Engineer: The site centres on a phenylalanine, the middle of three in a row on a strand of the CRISPR-associated protein Csx3 from the TACK group. The binder is a 76-residue minibinder.

Target: MGWNVKFQRFFFPQYTVIYFELGGTITPHILQLVKPPKADGKRGVIISGRGPIWLHSFLAHHYHYCKWVAHHDPRLGAVVVQSHSPDREVGEIIPFDLPKELLED

Starting design: MKKYKKSNLTIEILENMSEEEKKEFLIENAKLNYKKASTGEWVVRPLDESAEAIIDIYLSLGLFVEDIAKELEELQ

Computed backbone of the complex, before any changes:
């Protein structure tokens, strides 16, 4: 069975990256158990990981306190879905890819 | 110094430090991975639960840990 959701935090100069991996099949009940790590609220956050739509929605809602919230789309970059700042607009694409050398450590 | 433990690190201790002392304390007391990504950006990652807890306190104070890693690298 293994773990359900594993988080890692990467602190970039302009944003926090919240990376997650799923250890297996998950059900929506996991939302009552998951404890997403803190992000830097003074900066934006990029959520990166393969998972169901409802998990991504839950995480985006959780990080609403950040300056802006984006989802990492491997084809597009980080797509801003919420912003409290005039510096970033909803729908804006921030060039981003998570360097693989960070995941291997 | 003695009335505080790692598990009891508080805003009070940090408020009595200069900005430079806060940076030095973090670097000396948290196991951090500092890595210059292929994009040229410095990235900071905590390596254990103690480092995670210390970073959470620094985040509540508005400090950005990446600047600290960059300053250390420049002192090499």
């Amino acid at each position: 069975m293994g773990w359900n959701v594993k988080f890692q935090r990467f602190f970039f100069p302009q944003y926090t990256v919240i990376y997650f991996e799923l250890g297996g099949t998950i059900t929506p009940h996991i939302l009552q158990l998951v404890k997403p790590p803190k992000a830097d609220g003074k900066r934006g956050v990029i959520i990166s990981g393969r998972g169901p739509i409802w998990l991504h929605s839950f995480l985006a809602h959780h990080y609403h306190y950040c300056k802006w919230v984006a989802h990492h789309d491997p084809r597009l970059g980080a797509v801003v879905v919420q912003s409290h700042s005039p510096d970033r607009e909803v729908g804006e694409i921030i060039p981003f890819d998570l360097p693989k050398e960070l995941l291997e450590d | 110094m003695k009335k505080y433990k790692k598990s009891n690190l508080t805003i009070e201790i940090l408020e009595n430090m200069s900005e430079e002392e806060k940076k030095e304390f973090l670097i000396e007391n948290a196991k951090l991975n500092y890595k210059k990504a292929s994009t040229g950006e410095w990235v900071v990652r905590p390596l254990d639960e103690s480092a995670e807890a210390i970073i959470d306190i620094y985040l509540s104070l508005g400090l950005f840990v990446e600047d600290i890693a960059k300053e250390l690298e420049e002192l090499q």

How do they meet?

Analyst: That residue is the target's Phe11. The binder's loop residue Val44 forms a backbone hydrogen bond with it, while Pro46, Ile55, Leu59 and Val65 pack around it. Every structure and outcome here comes from computational prediction, with nothing measured in an assay.

Engineer: What happens when the binder takes Lys35His, Glu52Gln, Ile55Asp and Glu66Met?

Analyst: They are predicted to destabilize the complex greatly, leaving no reliable pose. Originally, Lys35 and Glu52 form salt bridges with the target's Asp105 and Arg9, and Ile55 and Glu66 touch its Phe11 and Pro13. Aspartate against an aromatic ring is a plausible cost, though no mutation is isolated.

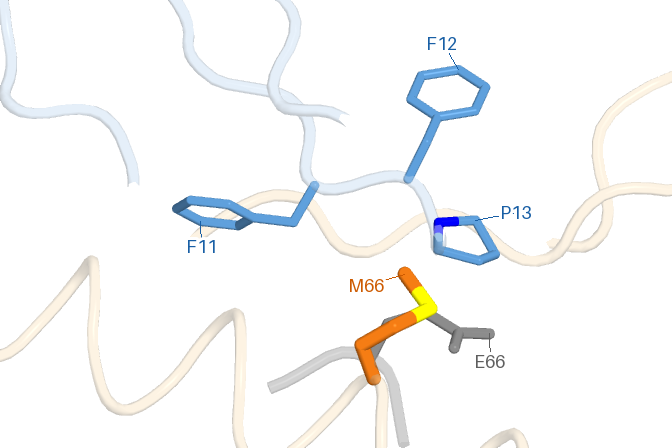
Glu66Met near the target's Phe11, Phe12 and Pro13, with the old side chain gray, the new one orange and target residues blue. Only one of the repeated predictions is pictured each time, with dashes for its possible hydrogen bonds; the text goes by what most predictions agree on, which may be fewer bonds.

Engineer: And Ala37Met, Val43Ala and Arg45Met, all in the binder's loop?

Analyst: This variant is expected to be a much weaker binder, with no dependable placement. In the starting design, Ala37 touches the target's Pro99, Val43 sits against its Phe10, Phe12 and Leu102, and Arg45 lies along Phe10 and Asp105. Shrinking Val43 may leave that hydrophobic patch poorly filled.

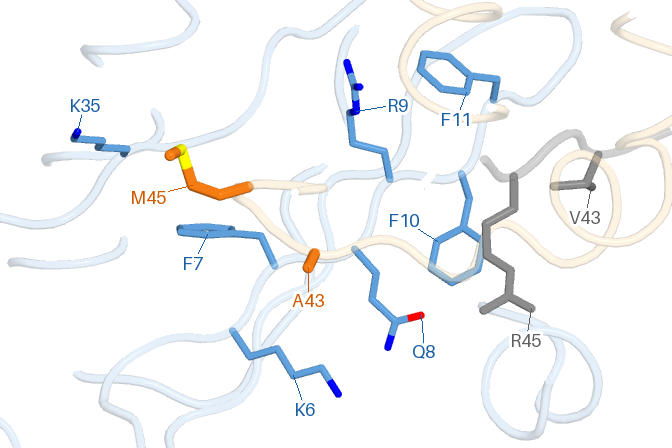
Arg45Met and Val43Ala laid onto the earlier pose, near the target's Gln8, Arg9, Phe10 and Phe11.

Engineer: What about Lys35Met, Glu41Asp, Val44Pro and Gly62Tyr?

Analyst: Predicted binding is far weaker, and the pose is uncertain. Proline has no backbone NH, so it could disrupt the pairing with the target's Phe11. Methionine also cannot keep the salt bridge to its Asp105, and the other mutations alter positions beside its Pro13 and Lys42.

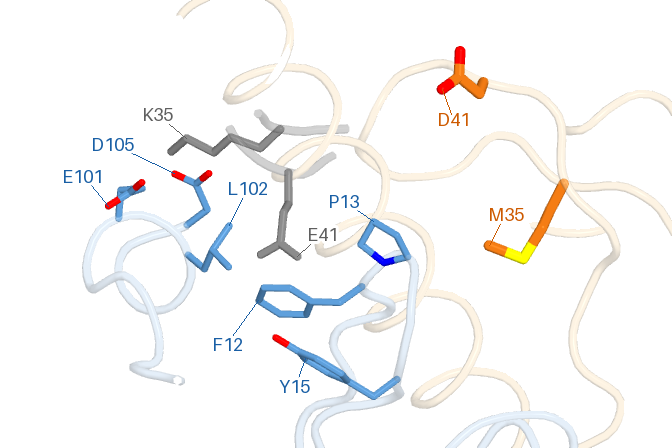
Glu41Asp and Lys35Met laid onto the earlier pose, near the target's Pro13, Leu102 and Asp105.

Engineer: How do Glu41Ile and Gly62Trp fare?

Analyst: The pair is predicted to destabilize the complex severely, and no convincing pose emerges. Glu41 originally rests on the target's Pro13, while Gly62 only grazes its Lys42. Both variants with a large ring at 62 fare badly, so that loop may need glycine's flexibility, but neither tests this alone.

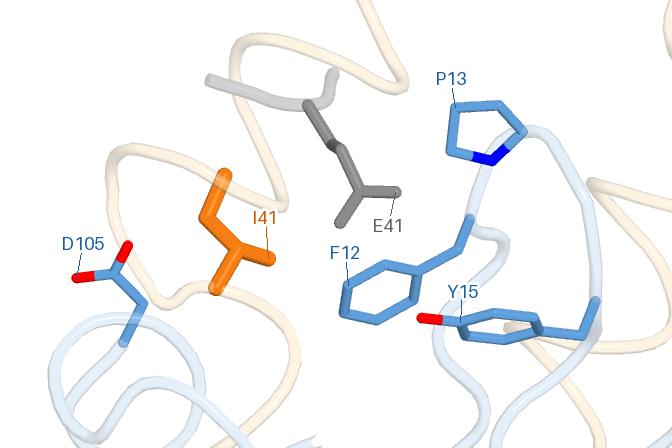
Glu41Ile laid onto the earlier pose, near the target's Phe12, Pro13 and Tyr15.

Engineer: Suppose the mutations are Ala37Gly and Glu52Leu.

Analyst: A much weaker binder is expected, with its position unresolved. Glycine removes the methyl group that meets the target's Pro99, and leucine on the third helix offers neither charge nor hydrogen bonds to its Arg9. Either loss could matter.

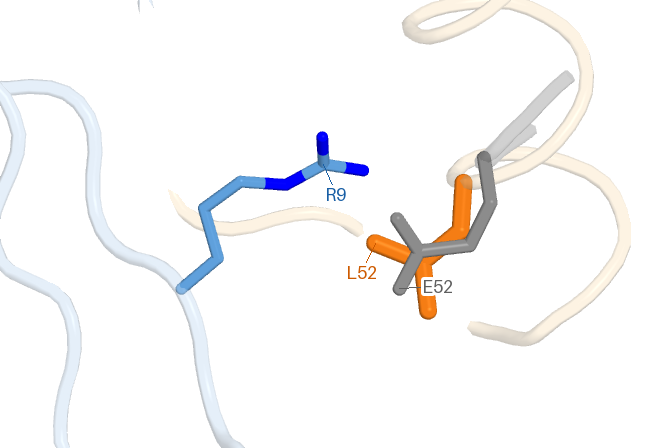
Glu52Leu beside the target's Arg9.

Engineer: What do Leu63Ile and Val65Glu do?

Analyst: The variant is predicted to bind far more weakly and has no trustworthy pose. Leu63 has no consistent target contact, but Val65, on the fourth helix, packs against the target's Phe11. Burying a carboxylate there is probably costly, although isoleucine could also disturb the binder's loop.

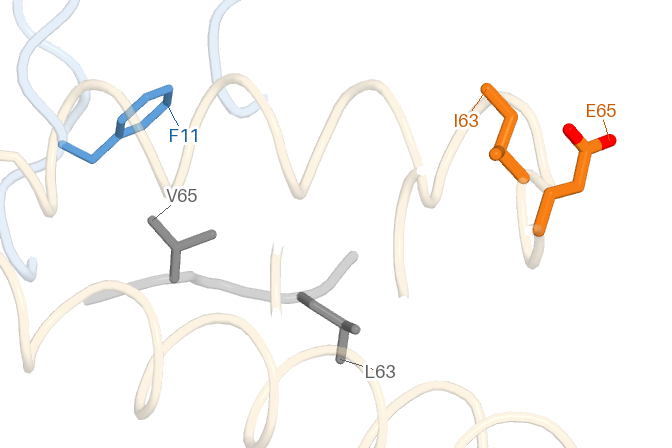
Val65Glu and Leu63Ile laid onto the earlier pose, near the target's Phe11.

Engineer: And Asn33Ser, Glu41Gln, Glu52Gln and Phe64Glu?

Analyst: Predicted binding is essentially unchanged, so the starting design stays. Gln41 keeps the target's Pro13 and adds a hydrogen bond to its Gln14. Gln52 trades the Arg9 salt bridge for hydrogen bonds, suggesting that a neutral polar group can serve there. Glu64 replaces packing on the target's Arg43 with a salt bridge, and position 33 stays out of contact.

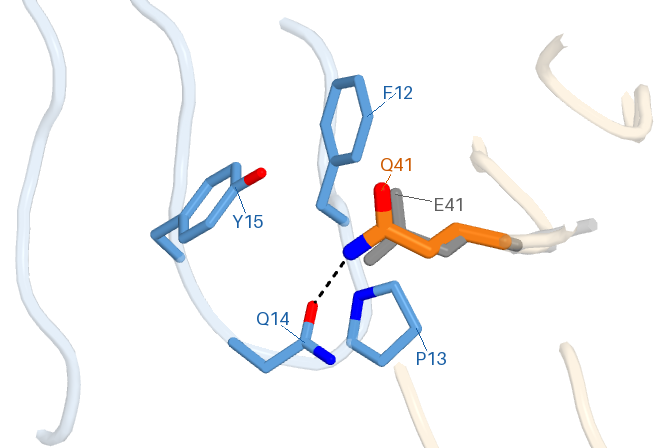
Glu41Gln with the target's Phe12, Pro13, Gln14 and Tyr15.

Engineer: How about Arg45Ile with Glu52Tyr?

Analyst: They are predicted to destabilize the complex, and the placement becomes unreliable. Isoleucine lacks arginine's reach and charge near the target's Phe10 and Asp105, while tyrosine gives up the salt bridge to its Arg9. Their effects cannot be separated.

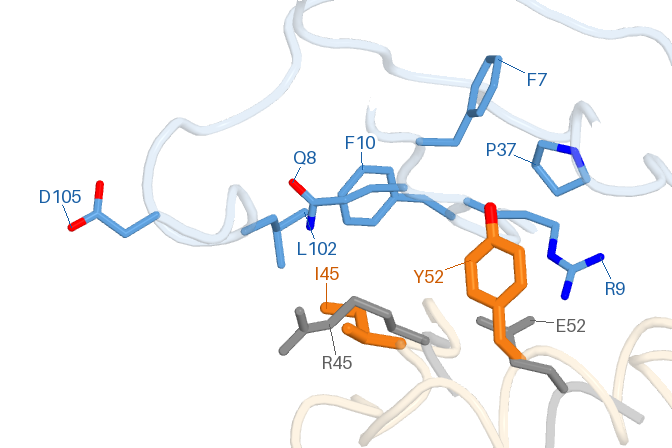
Arg45Ile and Glu52Tyr near the target's Arg9, Phe10 and Asp105.

Engineer: What comes of Asn33His and Val43Met?

Analyst: The variant is expected to bind about as tightly as the starting design, which remains the reference. Met43 covers the target's Phe10, Phe12 and Leu102 just as valine does, so this patch seems to accept a longer hydrophobic side chain. His33 only brushes its Asp105.

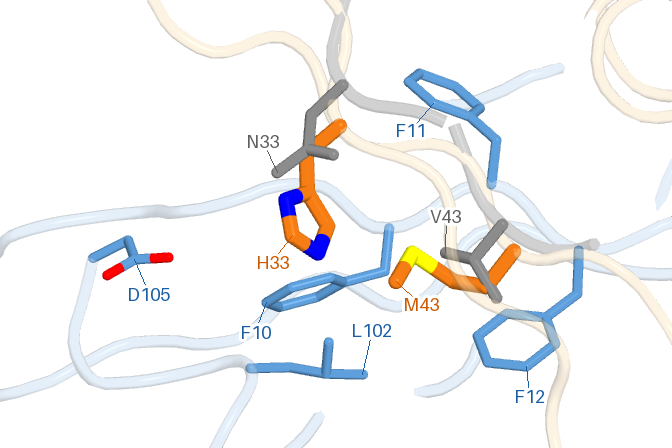
Val43Met and Asn33His with the target's Phe10, Phe12, Leu102 and Asp105.

Engineer: And Tyr34Glu, Ala37Tyr and Leu63Gly?

Analyst: This one is expected to be a weaker binder, without a clear pose. Of the original residues, only Ala37 steadily touches the target, at Pro99. Tyr34 and Leu63 might support the binder's own fold, but the contacts don't identify a cause.

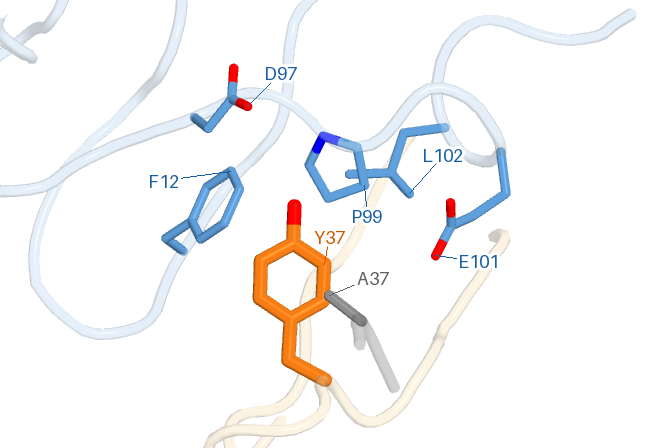
Ala37Tyr near the target's Phe12, Pro99, Glu101 and Leu102.

Engineer: What about Val44Ile and Leu47Lys?

Analyst: These are predicted to stabilize the complex, and both carry forward in the best design so far. Ile44 keeps the backbone bond to the target's Phe11 and now packs against it, plausibly through its extra carbon. Lys47, like leucine, has no lasting target contact. The binder's Arg45 gains a hydrogen bond to the target's Glu104 backbone, while its Val65 and Glu66 lose their packing.

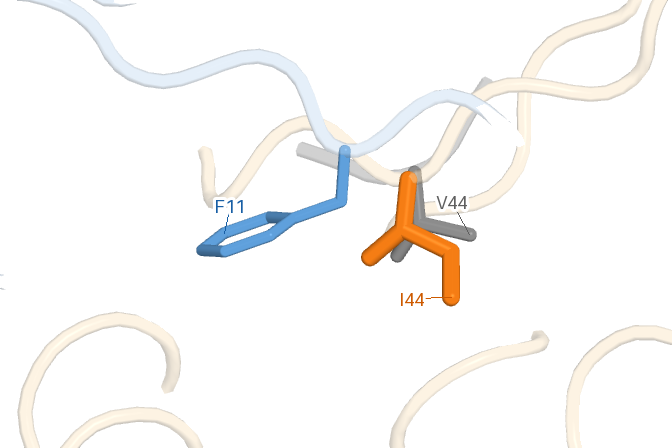
Val44Ile beside the target's Phe11.

Engineer: On that design, what do Leu14Ile, Ala37Tyr, Ala53Leu and Ala69Lys do?

Analyst: The variant is predicted to bind more tightly and becomes the best design so far. Where alanine reaches only the target's Pro99, Tyr37 also covers its Phe12, Glu101 and Leu102. Lys69 skims its Pro13, and positions 14 and 53 stay off the interface. The binder's Trp42 gains packing on Pro13, while Ile44 loses its packing on Phe11. Tyrosine's broader cover may help, but it also appears in a weaker variant, so context seems to matter.

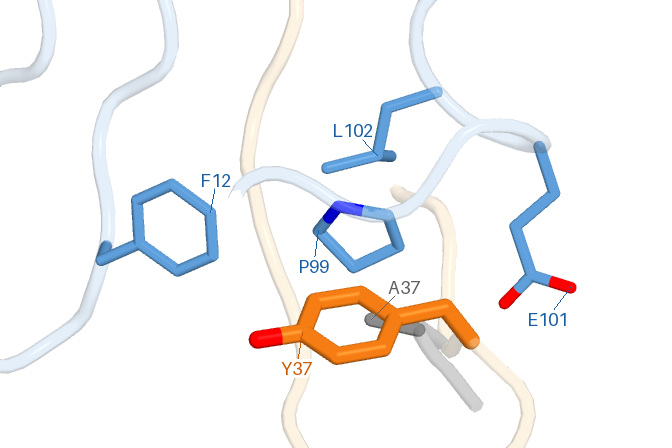
Ala37Tyr with the target's Phe12, Pro99, Glu101 and Leu102.

Engineer: What happens with Ile44Val, Leu59Met and Lys69Ala?

Analyst: Much weaker binding is predicted. Val44 keeps the backbone bond to the target's Phe11, and Met59 meets its Phe11, Lys38 and Asp40 as leucine does. Ala69 loses the faint touch on Pro13, and the binder's Gly62 loses a backbone hydrogen bond to the target's Lys42. These modest changes don't readily explain so large a drop.

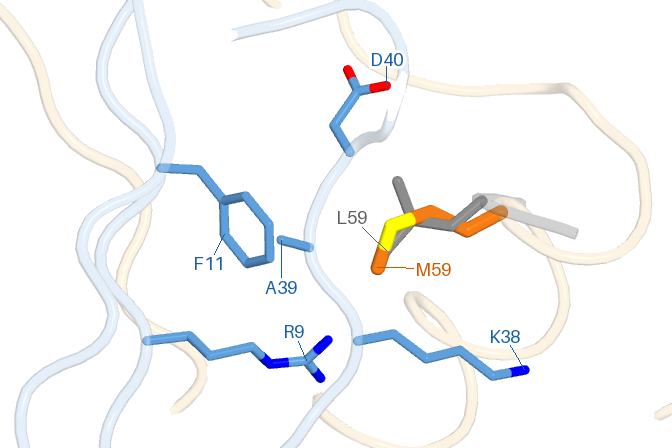
Leu59Met with the target's Phe11, Lys38 and Asp40.

Engineer: And Ile11Pro, Lys22Leu and Phe64Ser?

Analyst: The result is expected to be a much stronger binder, and all three join the best design so far. Phe64, by now against the target's Phe11, becomes a serine that hydrogen-bonds to its Asp40 and packs on its Lys42. A small polar group may suit that charged loop. The binder's Lys36 and Tyr37 also engage the target's Asp105, though Tyr37 leaves Pro99. Pro11 and Leu22 lie away from the interface, but could contribute through the binder's fold.

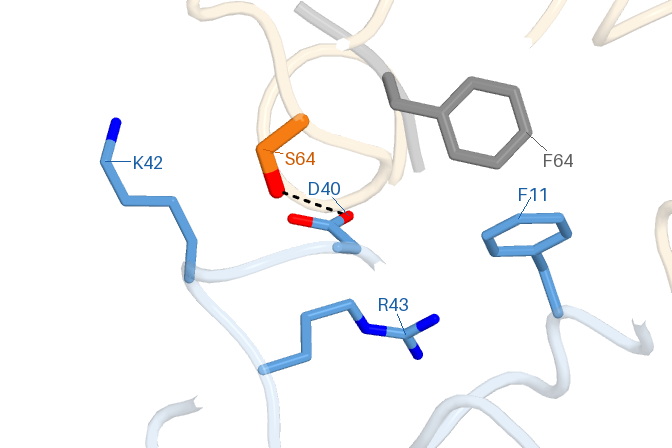
Phe64Ser with the target's Phe11, Asp40, Lys42 and Arg43.

Engineer: What about Ser38Asp, Thr39Met, Arg45Glu and Val65Tyr?

Analyst: They are predicted to destabilize the complex sharply. Asp38 loses serine's hydrogen bonds to the target's Glu101, perhaps through repulsion, and Met39 leaves its Pro99. Glu45 keeps the target's Gln8 and Phe10 but loses Leu102. Tyr65 reaches its Phe12 and Pro13 at the expense of Arg43. The binder's Lys36 and Tyr37 both let go of Asp105.

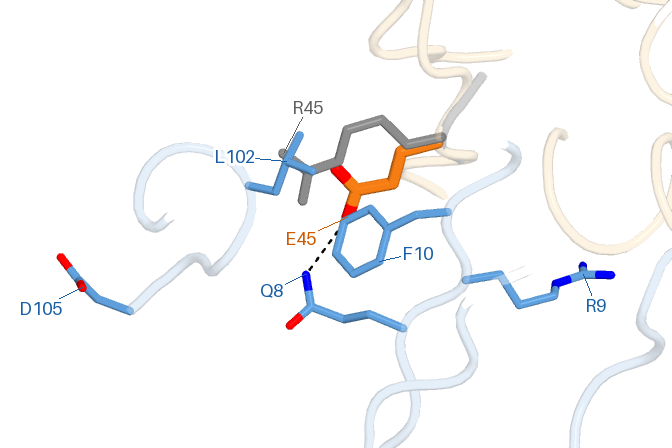
Arg45Glu with the target's Gln8, Phe10, Leu102 and Asp105.

Engineer: And Arg45Glu with Val65Leu?

Analyst: Again the prediction is far weaker binding. Leu65 keeps the target's Phe11 and Asp40 but loses its Arg43. Glu45 loses arginine's packing and backbone hydrogen bond at the target's Leu102, and Lys36 and Tyr37 again release its Asp105. The repetition suggests that a negative charge suits this acidic end of the target poorly, though both variants also change Val65.

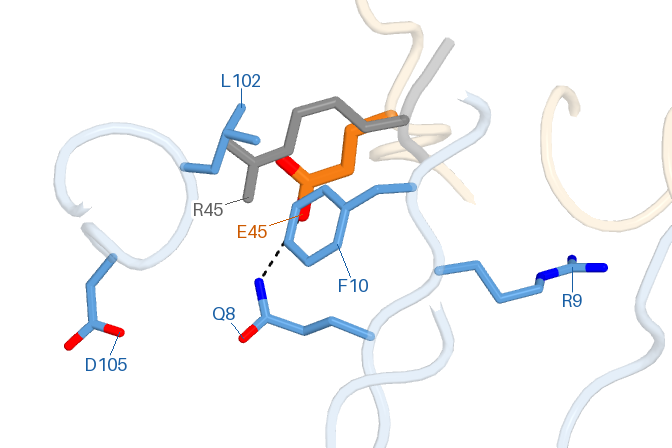
Arg45Glu near the target's Arg9, Phe10, Leu102 and Asp105.

Engineer: How do Tyr37Glu and Arg45Leu fare?

Analyst: A far weaker binder is expected, with no credible pose. Glutamate replaces a ring lying against the target's Glu101, Leu102 and Asp105, and may repel the acids. Leucine cannot supply arginine's side-chain hydrogen bonding near the target's Gln8 and Leu102.

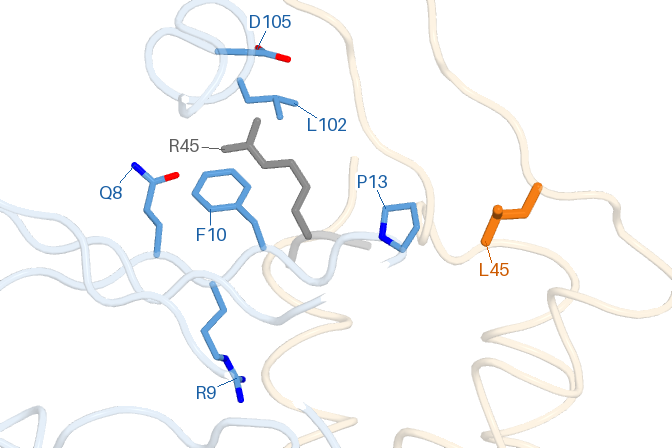
Arg45Leu laid onto the earlier pose, near the target's Gln8, Phe10, Leu102 and Asp105.

Engineer: Which design comes out best overall?

Analyst: The one carrying Ile11Pro, Leu14Ile, Lys22Leu, Ala37Tyr, Val44Ile, Leu47Lys, Ala53Leu, Phe64Ser and Ala69Lys. It is predicted to bind far more tightly than the starting design, with a confidently modelled interface.

Final design: MKKYKKSNLTPEIIENMSEEELKEFLIENAKLNYKKYSTGEWVIRPKDESAELIIDIYLSLGLSVEDIKKELEELQ

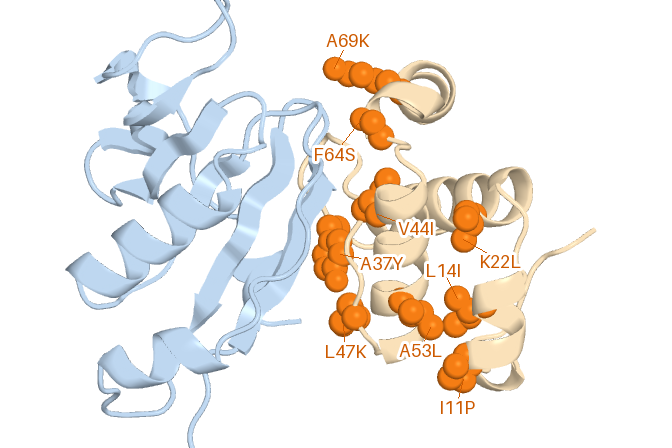
The whole final complex, with the target pale blue, the binder pale orange and side chains that differ from the start as orange spheres.

Engineer: So what does this target want from a binder?

Analyst: The predictions favor a backbone hydrogen bond from binder position 44 to the target's Phe11, with hydrophobic Ile44, Ile55, Leu59 and Val65 around that ring. Position 43 suits valine or methionine against the target's Phe10 and Phe12.

Near the target's Glu101, Leu102 and Asp105, they favor the binder's Tyr37, Ser38 and positively charged Lys36, Arg45 and Lys47. The target's Arg9 suits glutamate or glutamine at 52, supported by Asp56, and its Asp40 pairs with the binder's Ser64.

They disfavor variants with acids at binder positions 37, 38, 45, 55 or 65, proline at 44, alanine at 43, large rings at 62, or hydrophobic replacements at 45 or 52. Since the mutations come in groups, each preference remains an inference.